Redesigning a minibinder against a GCN5-related N-acetyltransferase

The binder covered a largely helical surface on a GCN5-related N-acetyltransferase from Bacillota. Hydrophobic side chains lay among polar ones there, with a short piece of strand and neighbouring loops along one edge.

Target sequence: MKFEYLVEDQKYIPLIATWLHKEFVENFKPGISLENVVQKLYSHKKLEFPITIIAKEGDQCIGTVSLFENDFKGMKVKPWLASLIVDKQHRGTGIGKGLINEITNVALNMGYKKLYLRTEHAAEYYKKLGWLFIDKRTDDSGIETELFSKEIN

Starting binder, 63 residues: MFDNLTPRQREILEAFIERMRRSIEEFDEKSKGLEGEDYKEFQRAFIKDADLAQEEFRAKMKQ

Modelled complex:
């Protein structure tokens, strides 16, 4: 399994857009089009937010994760782990943990000591991985979410 | 976002994004029930087509 920055291999953008739109946008954010998702992914970077890493097995992309400056307007903290997706045929194989470790290293190399995330459905997963629950809040769109942090070193 | 584009560049961008949207919708629909090597072959073909479309787009934006 190899990790790459999406910006360095942008032919994977349409696939990543398919996953992001299906997982996070289609049913929750009807004002955001697939076109918007694609265009935003072209702005993702290597040394500045937003950053996206993909996991590959050979030529197959099997997962993705991103690092954002902000992912919840009610908290003035950074950076945020977001958009974690493992391809359905590879779930339960440790790829999600590998992606978290890789994006953690990216955050560490940028000088951060703490990561944040929000989740609507995966709180128990992150608790089992040692993330600390902060609070349960509702965002500006009325979406209820659970906020977590983790010290990184 | 591609900001500060000429009208010609904006037209080229819009056509590219529309091509990507159609490819993504087709991939999503036709990959549903594919597994193993069939899925891998289909993803590989999708990525190859995306690569060619991006090369064409970048070339047109330079003209």
């Amino acid at each position: 399994m190899k990790f790459e920055y999406l910006v360095e291999d942008q032919k994977y953008i349409p696939l990543i857009a398919t996953w992001l739109h299906k997982e996070f946008v289609e049913n929750f954010k009807p004002g955001i089009s697939l076109e918007n998702v694609v265009q935003k992914l072209y702005s993702h970077k290597k040394l500045e937010f937003p950053i996206t890493i993909i996991a590959k097995e050979g030529d197959q992309c099997i997962g993705t994760v991103s690092l954002f400056e902000n992912d919840f307007k009610g908290m003035k903290v950074k950076p945020w782990l977001a958009s974690l997706i493992v391809d359905k045929q590879h779930r339960g194989t440790g790829i999600g943990k590998g992606l978290i470790n890789e994006i953690t290293n990216v955050a560490l190399n940028m000088g951060y000591k703490k990561l944040y995330l929000r989740t609507e459905h995966a709180a128990e997963y992150y608790k089992k991985l040692g993330w600390l629950f902060i609070d349960k809040r509702t965002d500006d769109s009325g979406i209820e979410t659970e906020l977590f942090s983790k010290e990184i070193n | 976002m591609f900001d500060n584009l000429t009208p010609r560049q904006r037209e080229i961008l819009e056509a590219f994004i529309e091509r990507m949207r159609r490819s993504i919708e087709e991939f999503d629909e036709k990959s549903k029930g594919l597994e193993g090597e069939d899925y891998k072959e289909f993803q590989r073909a999708f990525i190859k087509d995306a690569d060619l479309a991006q090369e064409e787009f970048r070339a047109k934006m330079k003209q």

The binder's two helices lay across target P14, L15 and T18, reaching E35 and Y42 on one side and Q60 and C61 on the other, while its connecting loop met target Q89. All structures and changes in binding described here were computed, not measured in the lab.

The first candidate combined Q43N, F46L and I47H. After these edits, the binder was predicted to bind far more loosely. In the starting design, all three binder residues had rested against target L15, and Q43 had also hydrogen-bonded to the backbone of target C61. Shortening two side chains and making the third more polar may have undone that cluster, but the candidate had no reliable placement to inspect.

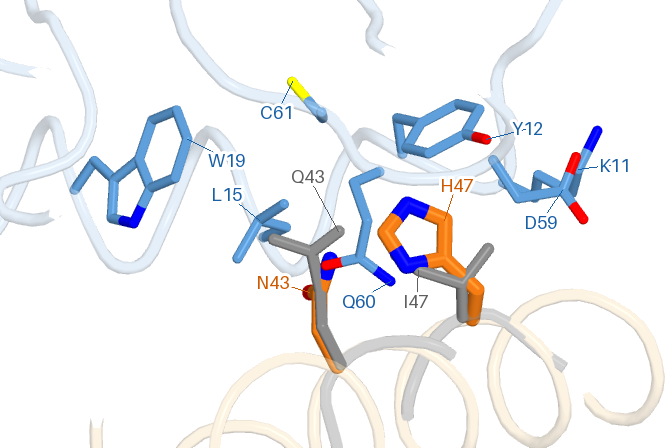
I47H and Q43N, overlaid on the earlier pose near target Y12, L15 and C61, with old side chains gray, new ones orange and target residues blue. Each close-up shows one of several predicted models, with close polar atoms joined by dashes; the text counts only contacts that most of the models share.

With Y39K, Q43H and R58K, the modelled association seemed to deteriorate sharply. Binder Y39 had hydrogen-bonded to target D87, Q43 to the target C61 backbone, and R58 to target Q10. The replacements could all form hydrogen bonds, though with different reach and geometry. No convincing complex emerged, and the blame could not be divided.

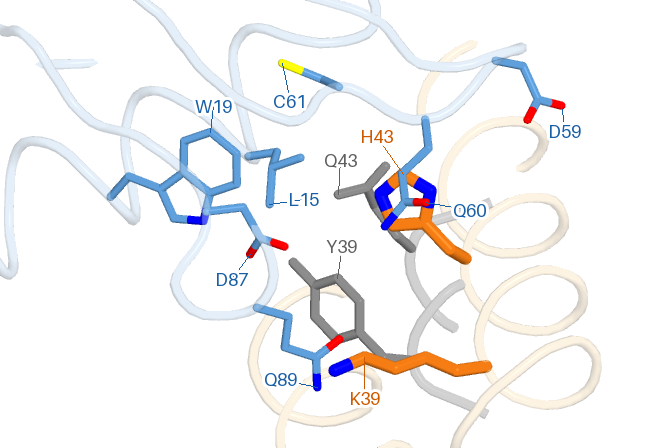
Q43H and Y39K with target L15, Q60, C61, D87 and Q89.

Our model estimated that R21K, Y39S and F46V greatly diminished binding. Binder R21 had formed a salt bridge with target E35, Y39 had lain against target D87 and Q89, and F46 had covered target P14 and L15. Lysine kept the charge, so losing two aromatic rings was the more plausible cause, though the docking was too uncertain to tell.

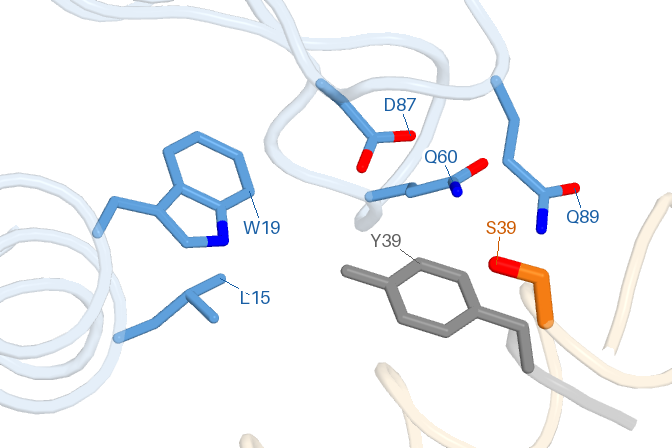
Y39S with target D87 and Q89.

The Q54R change, made alone, seemed to hurt predicted binding badly. Binder Q54 had both leaned on target Y42 and hydrogen-bonded to it. Arginine kept the packing without the bond, and binder F2 lost contact with the same tyrosine. I inferred that a compact, neutral amide suited this spot better than a long cation.

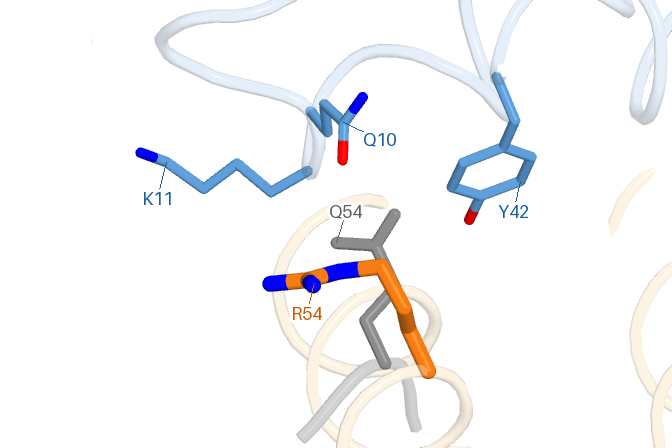
Q54R with target Q10, K11 and Y42.

After E35Q in the binder's loop, the model suggested that it likely bound as before. The glutamate had rested against target Q89, whereas glutamine only grazed it. Neither the charge nor that contact appeared to matter much, and the starting design remained the running best.

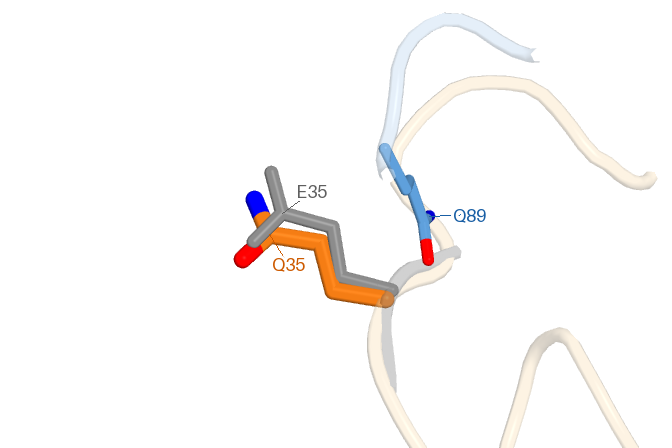
Binder E35Q with target Q89.

With M20Q, E35L and I47M in the binder, the computed association seemed to deteriorate severely. M20 had touched target P14, binder E35 target Q89, and I47 target K11, Y12 and L15. Flexible methionine might fit that last patch less well than a branched side chain, but without a dependable pose this was conjecture.

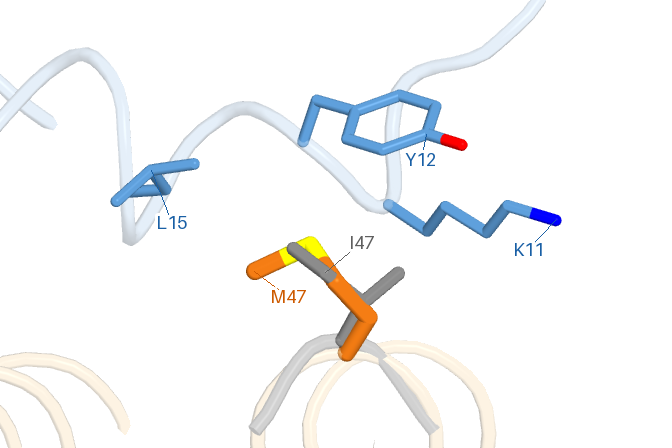
I47M with target K11, Y12 and L15.

Our model estimated that M20Q, E35S and I47V boosted binding, and this candidate became the running best. Binder Q20 traded methionine's contact with target P14 for a hydrogen bond to target Y42. Binder S35 only brushed target Q89, and V47 kept target K11 and Y12 while giving up L15. Elsewhere, binder R21 reached target L34, and binder G36 lost its backbone hydrogen bond to target Q89. Since the previous candidate also carried M20Q, the contrast between them lay at binder positions 35 and 47, although no single edit could be credited.

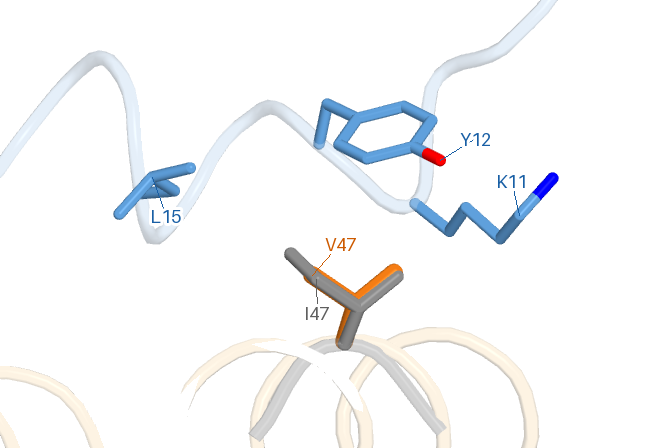
I47V with target K11, Y12 and L15.

The L13E, D28L and Q43G changes seemed to hurt predicted binding greatly. Binder L13 had hardly reached target Q39, while D28 had sat on target T18 and paired with target K22. Glycine removed the side chain through which binder Q43 met target L15, Q60 and C61, and it also tends to destabilise helices. The model could not place this candidate with confidence.

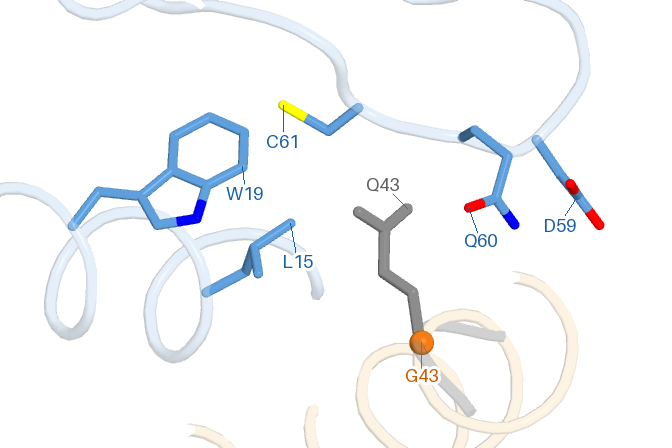
Q43G, overlaid on the earlier pose, with target L15, Q60 and C61.

After D28S alone, the binder was predicted to bind tighter, and the edit joined the running best. Serine gave up the salt bridge to target K22 and made only glancing contact with target T18, while binder G36 regained its backbone bond to target Q89. A salt bridge must repay the cost of pulling water off its charges, and perhaps this one had not. The local contacts alone did not explain the gain.

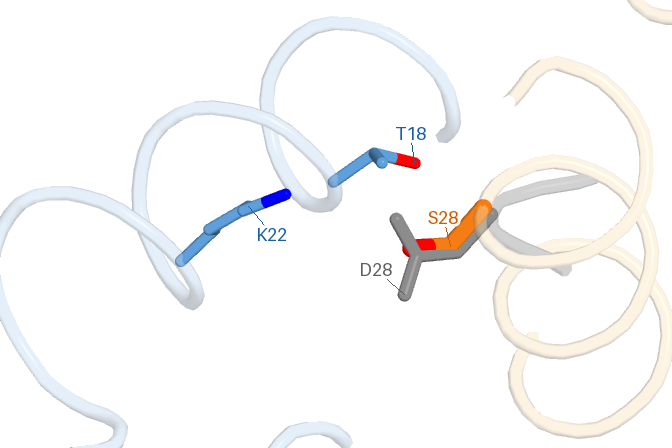
D28S with target T18 and K22.

With K40I, Q43V and Q54H, the modelled association seemed to deteriorate a great deal. Binder I40 still lay against target Q60, but the backbone hydrogen bond between these positions was gone. Binder V43 kept target L15 and lost Q60 and C61. Binder H54 preserved the bond to target Y42 and added one to the target Q10 backbone, so the damage more likely arose along the target's strand.

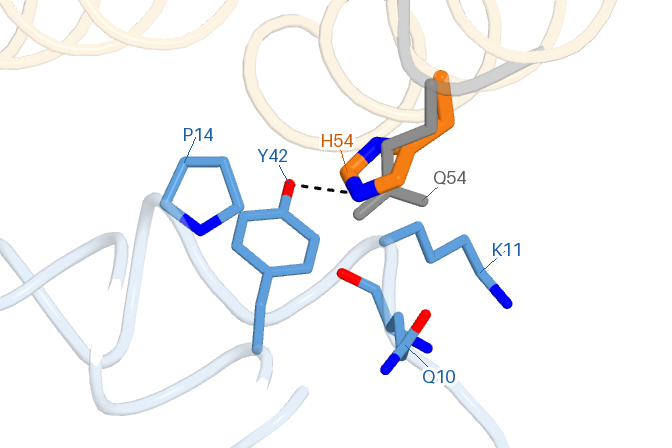
Q54H with target Q10, K11, P14 and Y42.

Our model estimated that Q43S by itself diminished binding severely. Serine hydrogen-bonded to target Q60 but reached neither L15 nor the C61 backbone. Binder V47 picked up target L15, yet binder K40 lost its backbone bond to target Q60, and binder R21 its salt bridge to target E35. Being polar was apparently not enough here. Glutamine probably worked because it was long enough to lie along the leucine and still bring its amide to the strand.

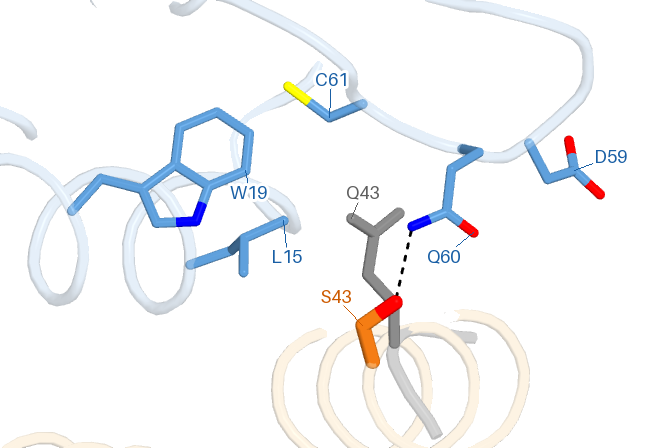
Q43S with target L15, Q60 and C61.

The K40A, D51E and Q54R changes seemed to hurt predicted binding heavily. Binder A40 lost the backbone bond and most of the contact with target Q60, while E51 met target K11 as aspartate had. Binder R54 again made no hydrogen bond to target Y42. The salt bridge from binder R44 to target D59 also disappeared, as did the bond from binder R58 to target Q10. Q54R had been costly alone and might account for much of this.

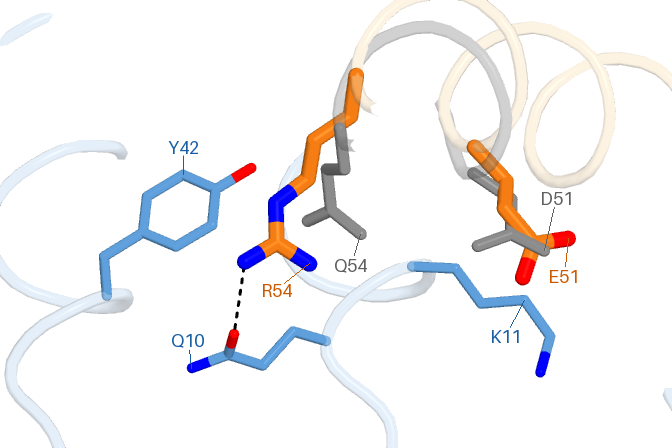
Q54R and D51E with target Q10, K11 and Y42.

After K40Q, Q43A and Q54R, the binder was expected to bind much more loosely. No trustworthy pose was found. Alanine could not supply binder Q43's bond to target C61, and binder K40's hold on target Q60 and Q54's on target Y42 were put at risk too. The result agreed with the single edits at positions 43 and 54 but said little about position 40.

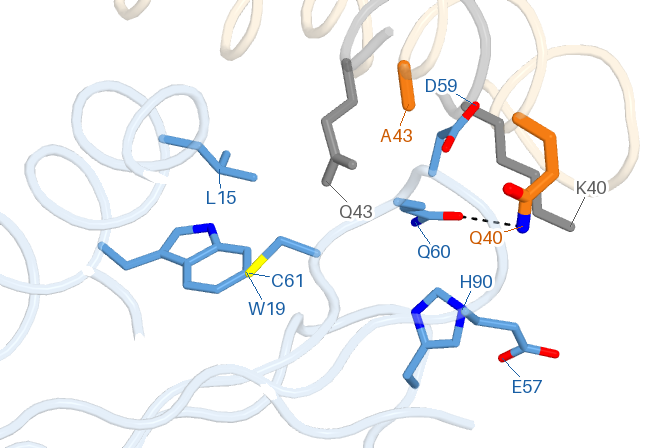
Q43A and K40Q with target L15, D59, Q60 and C61.

With F46Q, V47Y and A50T, the computed association seemed to deteriorate steeply. Binder Q46 scarcely met target P14 and left L15, both of which phenylalanine had covered. Binder Y47 reached the same target residues as valine, T50 added target K11, and Q20 gained target V38. However, binder I24 lost target T18, F27 lost target L15, and G36 its bond to target Q89. Less hydrophobic cover and extra bulk nearby may together have unseated the helices.

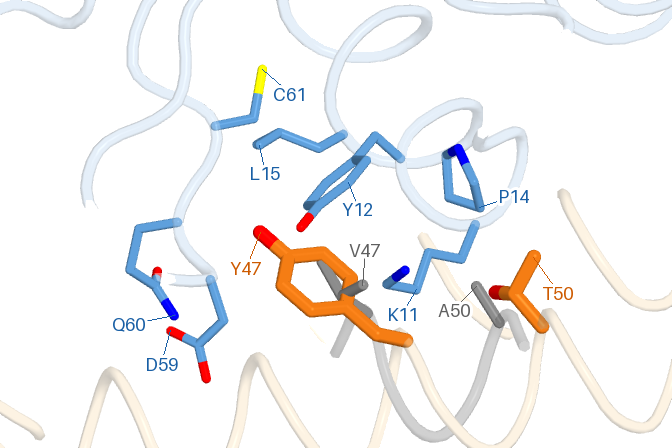
V47Y and A50T with target K11, Y12, P14 and L15.

Our model estimated that I17Q, F27M and L34A in the binder strongly diminished binding. Binder Q17 kept target E35 but lost Q39, and M27 made no lasting contact where phenylalanine had covered target L15 and T18. Binder A34 retained its backbone bond to target Q89, which needs no particular side chain. Binder F2 also left target Y42, and R21 left target L34. Lost nonpolar packing seemed the likeliest explanation.

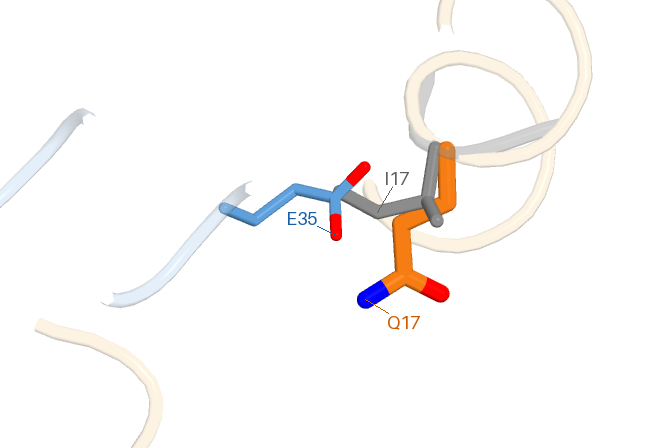
I17Q with target E35, the old binder overlaid on the new pose.

The S35Y change seemed to do nothing appreciable to predicted binding and was not kept. Binder Y35 restored packing against target Q89, which serine had only skimmed. As with E35Q, the extent of this loop contact appeared unimportant.

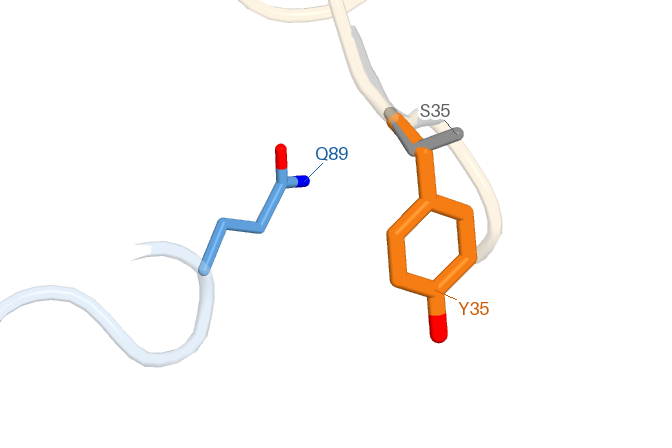
S35Y with target Q89.

After I17L, E18R and R21A, the binder was predicted to bind tighter, and this candidate became the running best. Binder L17 kept target E35 and Q39 and added V38. Binder R18 hardly touched target E35, but it replaced a glutamate that had sat close to that like charge. Binder A21 still lay against target L34 and E35 without the salt bridge, and binder Q20 lost its bond to target Y42. Broader packing and relief of repulsion could both have contributed.

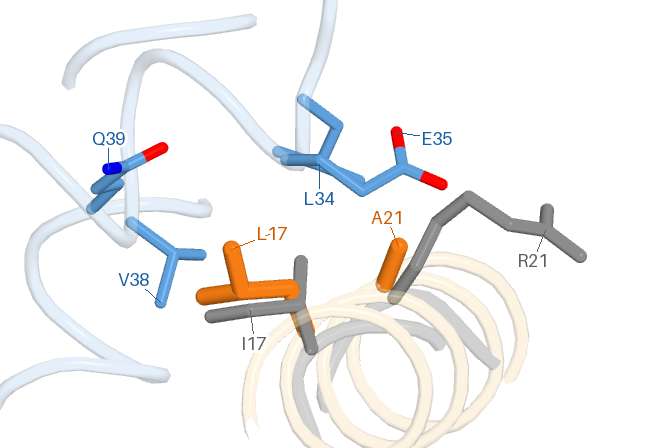
I17L and R21A with target L34, E35, V38 and Q39.

That was the best design overall, carrying I17L, E18R, M20Q, R21A, D28S, E35S and I47V. Its interface was modelled with confidence, and it was predicted to bind far better than the starting design.

Final binder: MFDNLTPRQREILEAFLRRQARSIEEFSEKSKGLSGEDYKEFQRAFVKDADLAQEEFRAKMKQ

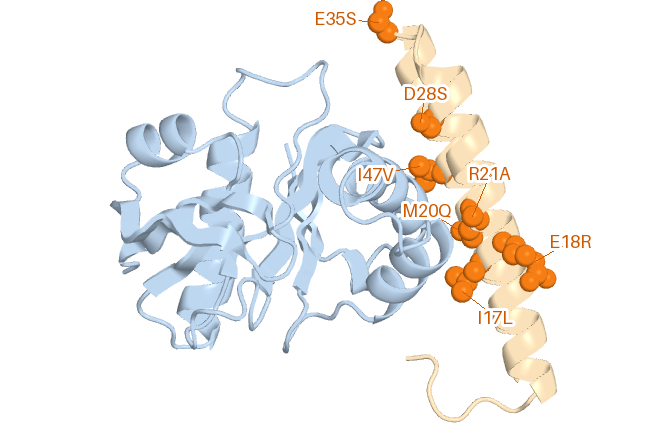
The final complex, with the target pale blue, the binder pale orange and the side chains that differ from the start as orange spheres.

For this target, the predictions favored nonpolar cover over P14, L15 and T18, supplied by binder I24, F27, F46 and A50, with a compact valine at binder position 47 against target K11 and Y12. They also favored leucine at binder position 17 against target V38 and Q39, and kept binder F2 and F16 on target Y42. Most of this evidence came from combined edits. The clearest individual preferences were for binder Q43, spanning target L15 and the C61 backbone, and binder Q54, hydrogen-bonding to target Y42. Binder K40 and R44, facing target Q60 and D59, were retained on less direct evidence.

The predictions argued against shortening binder position 43, placing arginine at 54 and, more tentatively, removing the rings at 27 and 46 or putting an acid beside target E35. Binder position 35 tolerated quite different side chains, and serine was preferred to aspartate at 28. The salt bridges to target K22 and E35 were dispensable in the models, which seemed to reward close packing and well-placed hydrogen bonds more than those charge pairs.